Fitting an antibody to a DUF1871 protein

An aspartate sits on a loop of the target, a DUF1871 domain-containing protein from Actinomycetes, where both chains of a designed antibody Fv reach it. The rest of the site takes in that loop and nearby helices. All binding effects described here are estimated from computed structures, and none has been tested by experiment.

Target sequence: MTTEDLDESARRQGNLRYLLNLWDPIGVADLVQDEYDCLLAPLWRRLSSGSSRADISEYLWYELEEHFGLDPAAHGVDAFANRLVALAGAWDGMTRER

Starting antibody: VH: QVQLQESGPGLVKPSETLSLTCTVSGFPVNSYSGHWVRQAPGKGLEWLGVINRFGETLYNTPFTSRLTISVDTSKNQFSLKLSSVTAADTAVYYCARSDEKAFDHWGQGTLVTVSS VL: EIVLTQSPDFQSVTPKEKVTITCRASQSVFFGLHWYQQKPDQSPKLLIKHATESLSGIPSRFSGSGSGTDFTLTINSLEAEDAATYYCQQDYISPATFGQGTKLEIK

Structure prediction before any mutation:
């Protein structure tokens, strides 16, 4: 693993974190940036292993309802899941070349 | 149609409290974060603070001891109070809302002059 | 606090020319960078959000590029009405901060 591989992993994790704070279903991202950090590892695993948009939506729906106590229908889950899958699509392109 | 408009006194004496109100229409004030931004004459933009849809606030560090931002949902307004003002607080004051963290709508701005 | 440094501070430009304005962040803000236009005696107007996202109602000659620390606003084929001051703003870490501004004037 090279220094460039570590920098790329950090960039990918940072982009995932930024998207979570942009989505911000609780509405606190203007004040704090770590509210959704508990979702990073689970989402990273699913996206890196090629989970479908539907699987990502199902996971997000569960977390909104069970973890955050929010109505998932009010938070654009499918649209956000599409955004996440699109982000991970660039990861697969780099991985495929290796 | 989304609109924000600042109102309040245009002249404030040194050491007194600057008080402004942002009246919003086209959306409930408790559905987006509200921000205050100011611009001294001929200068750049300075973010003052935010109130989120739950009434929680965060203030820029220089203002933490002097600034209060509050919301009144029954009037669809959020407000700014800046205590102990000096001439350095003379500026155009803007209210703005954020959507996906960008300031997508701004009020027209109101000049507040701090002078004896 | 994240410091945003714009370049140039001022530029006198000829209509129809391509203009670029840069914004450099003191640390990575990822895609959390927005561009605003402010004409004299007016409030700021959002031009580009999240570094590169176009907005409805903004002329297509405005575009944004970059991520991380280095960002560019491009105006392809400048119009006379584009004479204004341009600001970048980051949303990644509170407090929100603005660049110092870039003033464009028409020759």
């Amino acid at each position: 693993m090279t220094t460039e591989d570590l920098d790329e992993s950090a960039r990918r994790q940072g982009n995932l974190r930024y998207l979570l704070n942009l989505w911000d279903p609780i509405g606190v991202a203007d004040l704090v940036q770590d509210e959704y950090d508990c979702l990073l590892a689970p989402l990273w695993r699913r996206l890196s292993s090629g989970s479908s948009r539907a699987d990502i939506s199902e996971y997000l729906w569960y977390e909104l309802e069970e973890h955050f106590g929010l109505d998932p229908a009010a938070h654009g889950v499918d649209a956000f899941a599409n955004r996440l899958v699109a982000l991970a699509g660039a990861w697969d392109g780099m991985t495929r070349e290796r | 149609q989304v609109q924000l408009q600042e109102s309040g006194p245009g002249l404030v004496k040194p050491s007194e409290t600057l008080s402004l109100t942002c009246t919003v229409s086209g959306f409930p004030v408790n559905s987006y974060s509200g921000h205050w931004v100011r611009q001294a004459p001929g200068k750049g933009l300075e973010w003052l603070g935010v109130i989120n849809r739950f009434g929680e606030t965060l203030y820029n560090t220089p203002f933490t001891s002097r600034l209060t931002i509050s919301v009144d949902t029954s009037k669809n307004q959020f407000s700014l109070k800046l205590s102990s003002v000096t001439a350095a607080d003379t500026a155009v004051y803007y209210c703005a809302r954020s959507d996906e963290k960008a300031f997508d709508h701004w009020g027209q701005g109101t000049l507040v002059t701090v002078s004896s | 606090e994240i410091v945003l440094t714009q370049s140039p501070d001022f530029q006198s430009v000829t209509p129809k020319e391509k203009v670029t304005i840069t914004c450099r962040a003191s640390q990575s803000v990822f895609f959390g960078l927005h561009w605003y236009q402010q004409k004299p005696d007016q409030s700021p107007k959002l031009l580009i959000k999240h570094a590169t996202e176009s907005l409805s109602g903004i002329p297509s000659r405005f575009s944004g590029s970059g991520s991380g620390t280095d960002f560019t606003l491009t105006i392809n084929s400048l119009e006379a009405e584009d004479a204004a001051t341009y600001y970048c703003q980051q949303d990644y870490i509170s407090p929100a901060t603005f660049g110092q501004g870039t003033k464009l004037e028409i020759k």

Numbering runs sequentially along each chain, and antibody residues are always marked heavy or light. At the start, the heavy chain meets the target loop from I26 to L31, including that aspartate, D30. The light chain covers the helix around target Y18, and both chains form salt bridges with target R83. Each mutant is built on the baseline, the best design so far, and compared with it.

What does heavy R53Y + light F30Q do? It is predicted to impair binding severely. In the baseline, heavy R53 hydrogen-bonds to the backbone of target I26, and light F30 rests on target G14. The mutant cannot be placed reliably on the target, so there are no new contacts to show which change is responsible.

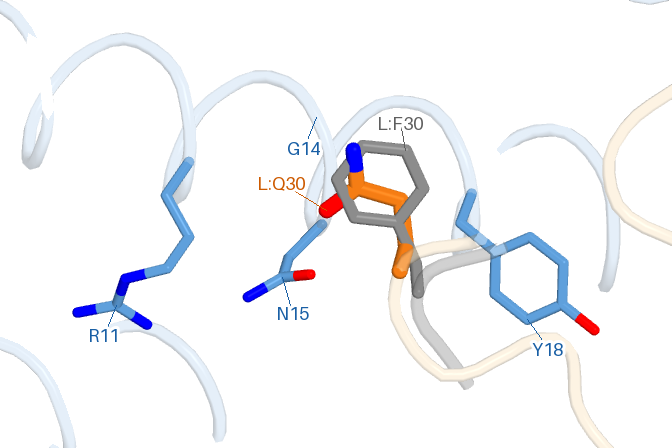
Light F30Q near target R11, G14, N15 and Y18, with the old side chain gray, the new one orange and target residues blue. The close-ups each come from a single predicted structure, whose polar contacts are dashed; a bond that most other predictions lack is treated as absent in the text.

How does light F30Y fare alone? Predicted binding is about the same, so the baseline stays. Tyrosine keeps the aromatic ring against target G14, where the lack of a side chain leaves room, and also touches R11 and N15. The wider contact brings no evident gain.

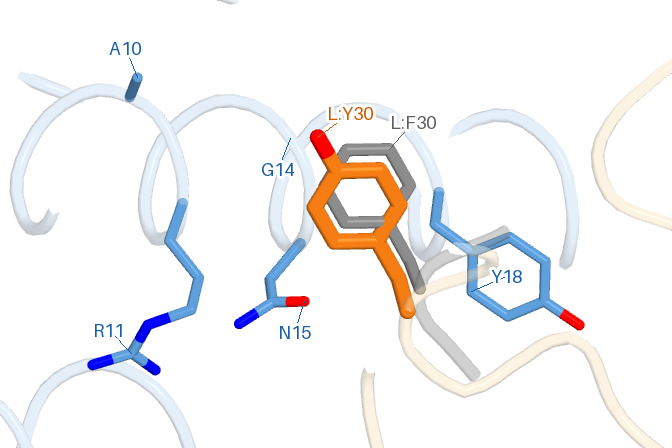
Light F30Y beside target A10, R11, G14, N15 and Y18.

What about heavy F54H? This change is predicted to improve binding greatly, and it enters the baseline. Phenylalanine lies against target I26 and G27, whereas histidine hydrogen-bonds to the I26 backbone. Nearby, heavy N52 gains a hydrogen bond to the target G27 backbone, and heavy E56 meets target L31. A smaller, polar ring probably suits the exposed peptide groups of this loop.

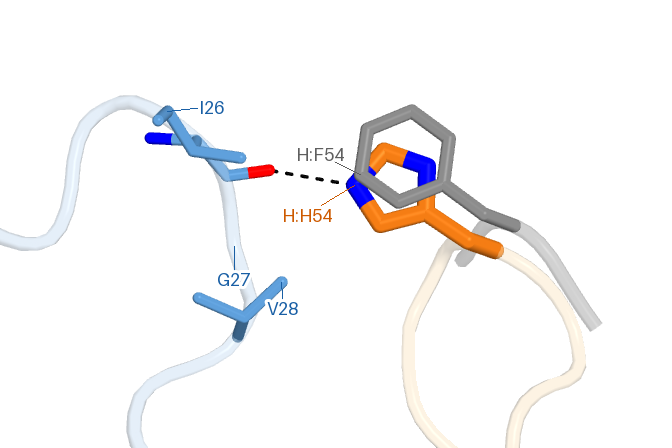
Heavy F54H beside target I26, G27 and V28.

What follows from heavy S33A + light F31Y? The pair is predicted to impair binding and is dropped. Alanine still touches target D30 but lacks the hydroxyl that bonds to it, and heavy E56 loses contact with target L31. Light Y31 sits against target N15 and Y18 as phenylalanine does. The missing hydrogen bond is the likelier cause, though the changes are not separated.

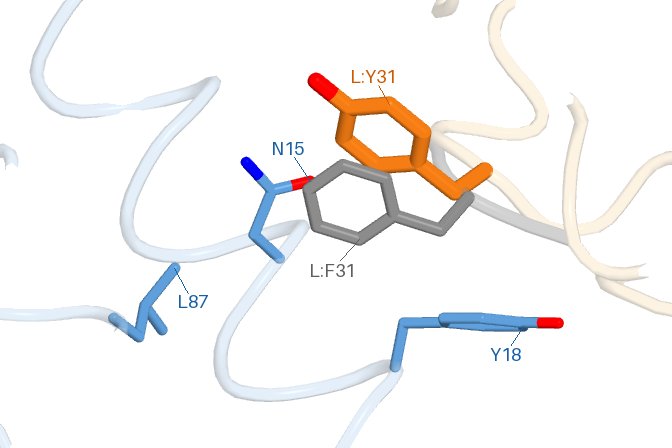
Light F31Y with target N15, Y18 and L87.

How does light F30Y + light S94R compare? It leaves predicted binding essentially level, and neither change is kept. Light Y30 touches target R11 and G14 in place of G14 and N15. Arginine preserves serine's hydrogen bond to the target D30 backbone and adds packing and a salt bridge there, while heavy E100 slips off target L22. The cost of pulling charges out of water may offset the new pairing.

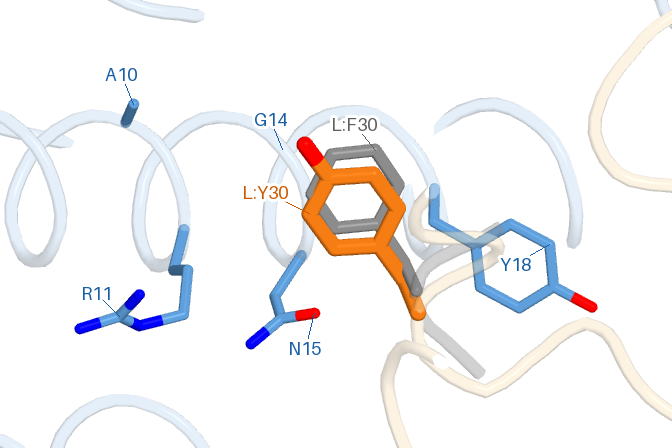
Light F30Y among target A10, R11, G14, N15 and Y18.

What happens with heavy K101L + light F30L? The prediction is impaired binding, so the baseline holds. Heavy L101 touches target Y18, L22, A29 and D30 but cannot make lysine's hydrogen bond to the A29 backbone. Light L30 keeps target G14 and loses N15. Around target D30, heavy S98 gains a hydrogen bond as light S94 loses one, and packing shifts elsewhere too. Added hydrophobic contact may be a poor trade for backbone bonds, but either leucine could contribute.

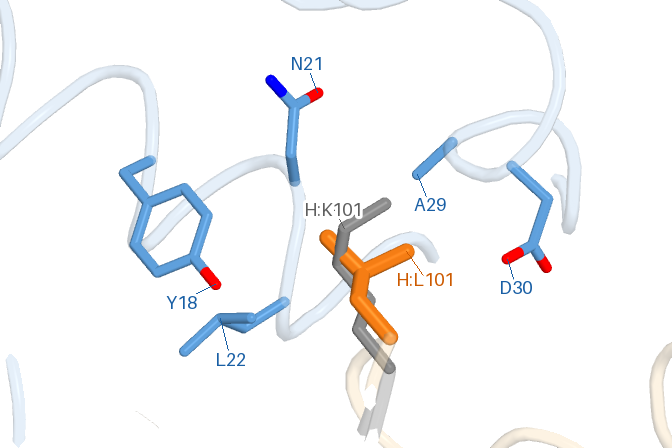
Heavy K101L with target Y18, N21, L22, A29 and D30.

What is the effect of heavy E56F? It is predicted to impair binding sharply and is set aside. Both side chains lie against target L31, but with phenylalanine present, heavy N52 no longer does. A ring beside a leucine looks like a natural match, yet its bulk may disturb the neighboring fit. The contacts do not fully explain so large a loss.

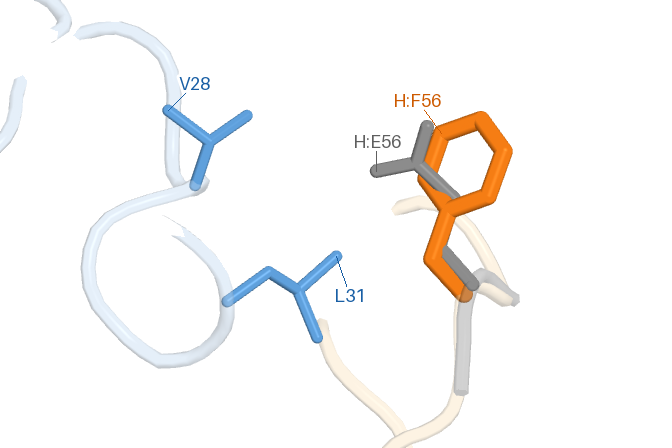
Heavy E56F near target V28 and L31.

And heavy H54F + light I93N? Together they are predicted to impair binding greatly. Phenylalanine touches target G27 and V28 but gives up the bond to the I26 backbone. Heavy N52 loses its bond to target G27, and heavy V50 and heavy E56 lose their packing. Light position 93 only grazes target Q33 either way. Since this reverses a change already seen alone, losing histidine is the probable cause, and heavy H54 stays.

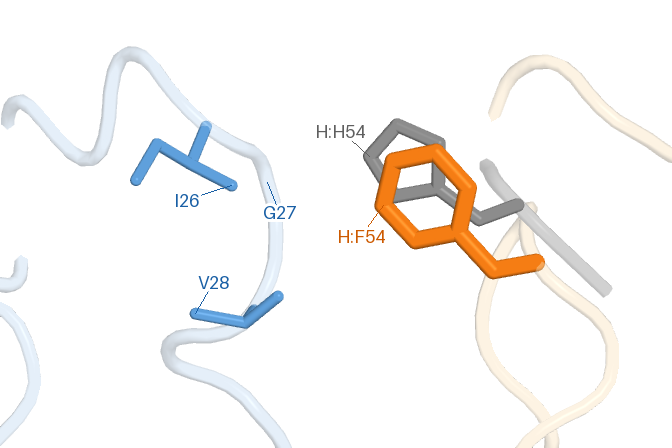
Heavy H54F beside target I26, G27 and V28.

What comes of light F31S + light S94A? Binding is predicted to change little, and the baseline stands. Light S31 keeps contact with target Y18 but not N15, light A94 forfeits the bond to the target D30 backbone, and heavy E100 leaves target L22. Apparently neither the ring nor that hydrogen bond is essential here.

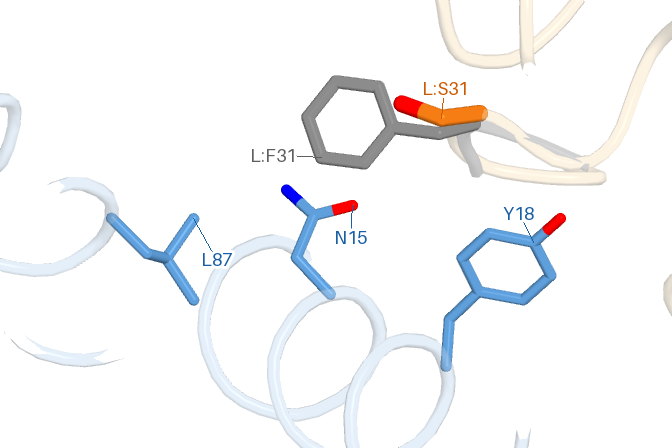
Light F31S with target N15, Y18 and L87.

How does light H50I do? It is predicted to make no appreciable difference and is not adopted. Isoleucine leans on target L22 just as histidine does, which suggests that simple packing is enough at this position in this baseline.

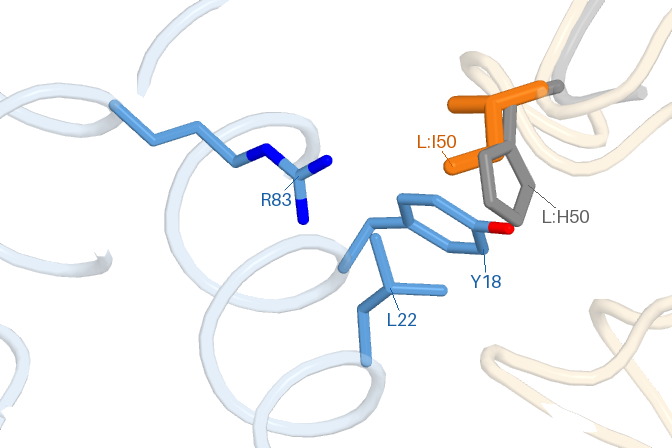
Light H50I near target Y18, L22 and R83.

What about heavy R53H + light F31Q? This mutant is predicted to impair binding and is left behind. Heavy R53 only skims target D24 through G27 in the current baseline, while histidine settles against G27. Light Q31 retains target Y18 but loses N15, and light S94 gains a hydrogen bond to target Q33. These contacts offer no clear explanation, particularly as the mutant with light S31 tolerates losing target N15.

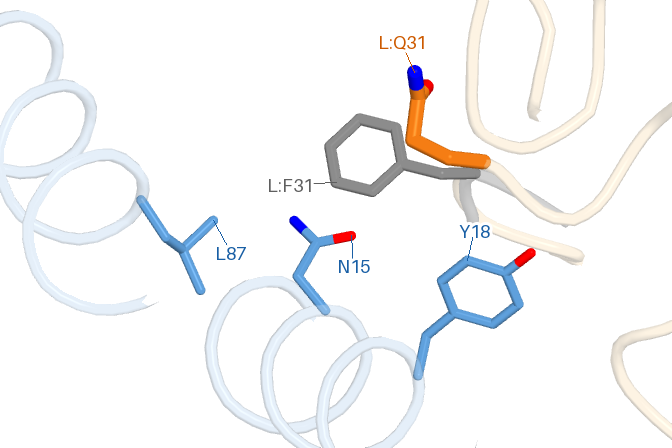
Light F31Q with target N15, Y18 and L87.

Where does heavy H54V + heavy E100W lead? Severely impaired binding is predicted, with no dependable model of the complex, so both are rejected. Valine's side chain cannot replace histidine's bond to the target I26 backbone. Tryptophan cannot replace glutamate's salt bridge to target R83, and it needs much more room near L22. Either could account for the result.

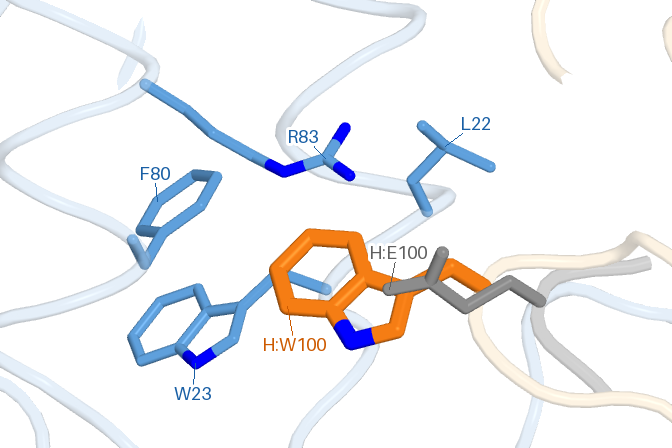
Heavy E100W with target L22, W23, F80 and R83.

What does heavy V50Y + light Y92H bring? It too is predicted to impair binding heavily, leaving the baseline in place. Heavy V50 sits against target D30, and light Y92 brushes target R17, Y18 and Q33. A tyrosine in valine's space may crowd the loop, but the mutant's placement is too uncertain to show this or to clear the light chain change.

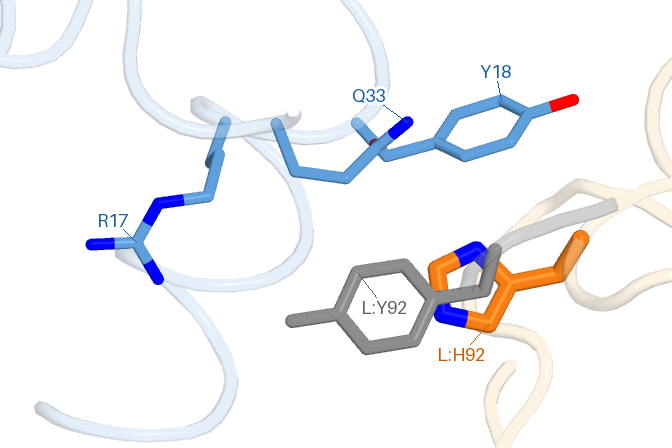
Light Y92H near target R17, Y18 and Q33.

How does light F30Y + light D91A turn out? The pair is predicted to improve binding, and both changes join the baseline. Light Y30 adds target R11 to its contacts with G14 and N15. Alanine surrenders aspartate's hydrogen bond to target Y18 and hardly reaches it, but light H50 now bonds to that tyrosine, and both light H50 and light Y92 press against it. Because light F30Y is neutral in earlier mutants, this rearrangement is a plausible source of the gain, although light D91A is never tried alone.

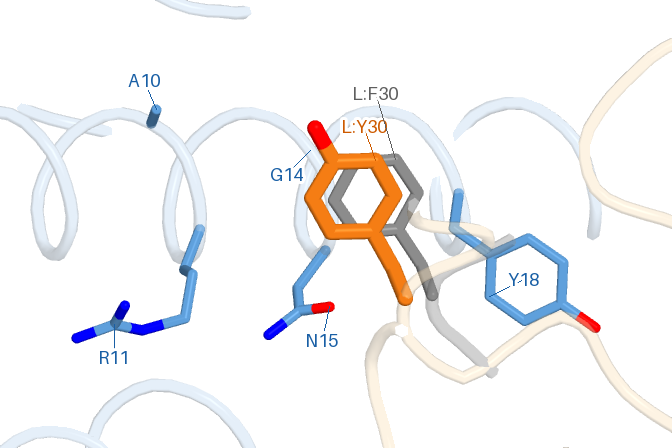
Light F30Y alongside target A10, R11, G14, N15 and Y18.

What happens with light I93Y + light A96P? These changes are predicted to improve binding, and both are carried forward. Light Y93 has less contact with target Q33 than isoleucine does, and light position 96 has no consistent target contact before or after. Their neighbor light Y92, however, now lies against target G14 and hydrogen-bonds to its backbone. The effect may be indirect, through the shape or stiffness of this antibody loop, and cannot be assigned to either change.

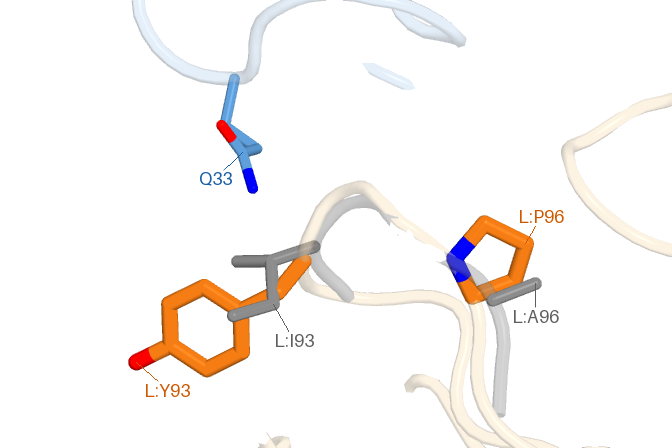
Light I93Y + light A96P with target Q33.

The best design overall carries heavy F54H + light F30Y + light D91A + light I93Y + light A96P. It is predicted to bind far better than the start, and its interface is modeled with confidence.

Final antibody: VH: QVQLQESGPGLVKPSETLSLTCTVSGFPVNSYSGHWVRQAPGKGLEWLGVINRHGETLYNTPFTSRLTISVDTSKNQFSLKLSSVTAADTAVYYCARSDEKAFDHWGQGTLVTVSS VL: EIVLTQSPDFQSVTPKEKVTITCRASQSVYFGLHWYQQKPDQSPKLLIKHATESLSGIPSRFSGSGSGTDFTLTINSLEAEDAATYYCQQAYYSPPTFGQGTKLEIK

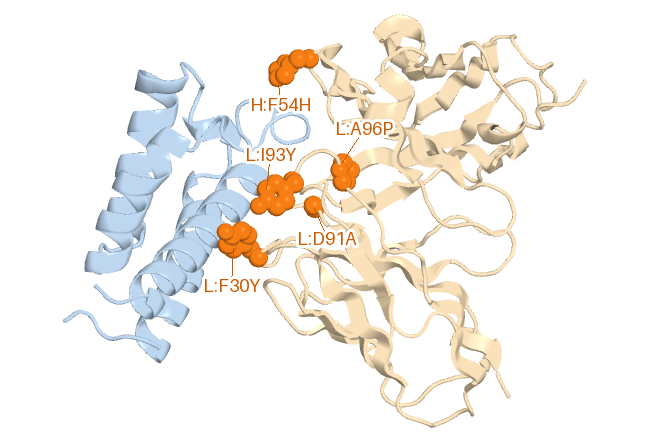
The whole final complex, with the target pale blue, the antibody pale orange and side chains that differ from the start as orange spheres.

On the target loop, the predictions favor polar side chains that bond to backbone. Histidine at heavy 54, facing target I26, has the clearest support. Around it, heavy N52 bonds to target G27, heavy R53 to target P25 and I26, and heavy K101 to target A29. Target D30 is met by the small hydroxyl of heavy S33 and the compact heavy V50, while acidic heavy E100 pairs with target R83. Of these surrounding residues, those that are varied change only in pairs, so their individual worth is inferred.

On the helix, the favored design sets aromatic rings at light 30, 31, 50 and 92 along the target face from R11 to L22, with a small alanine at light 91 near target Y18 and tyrosine and proline at light 93 and 96. Light 31, 50 and 94 tolerate some substitutions in an earlier baseline. The predictions argue against phenylalanine at heavy 54 or 56 and, less directly, against bulky rings at heavy 50 or 100 and against trading the heavy chain's hydrogen bonds for hydrophobic contact.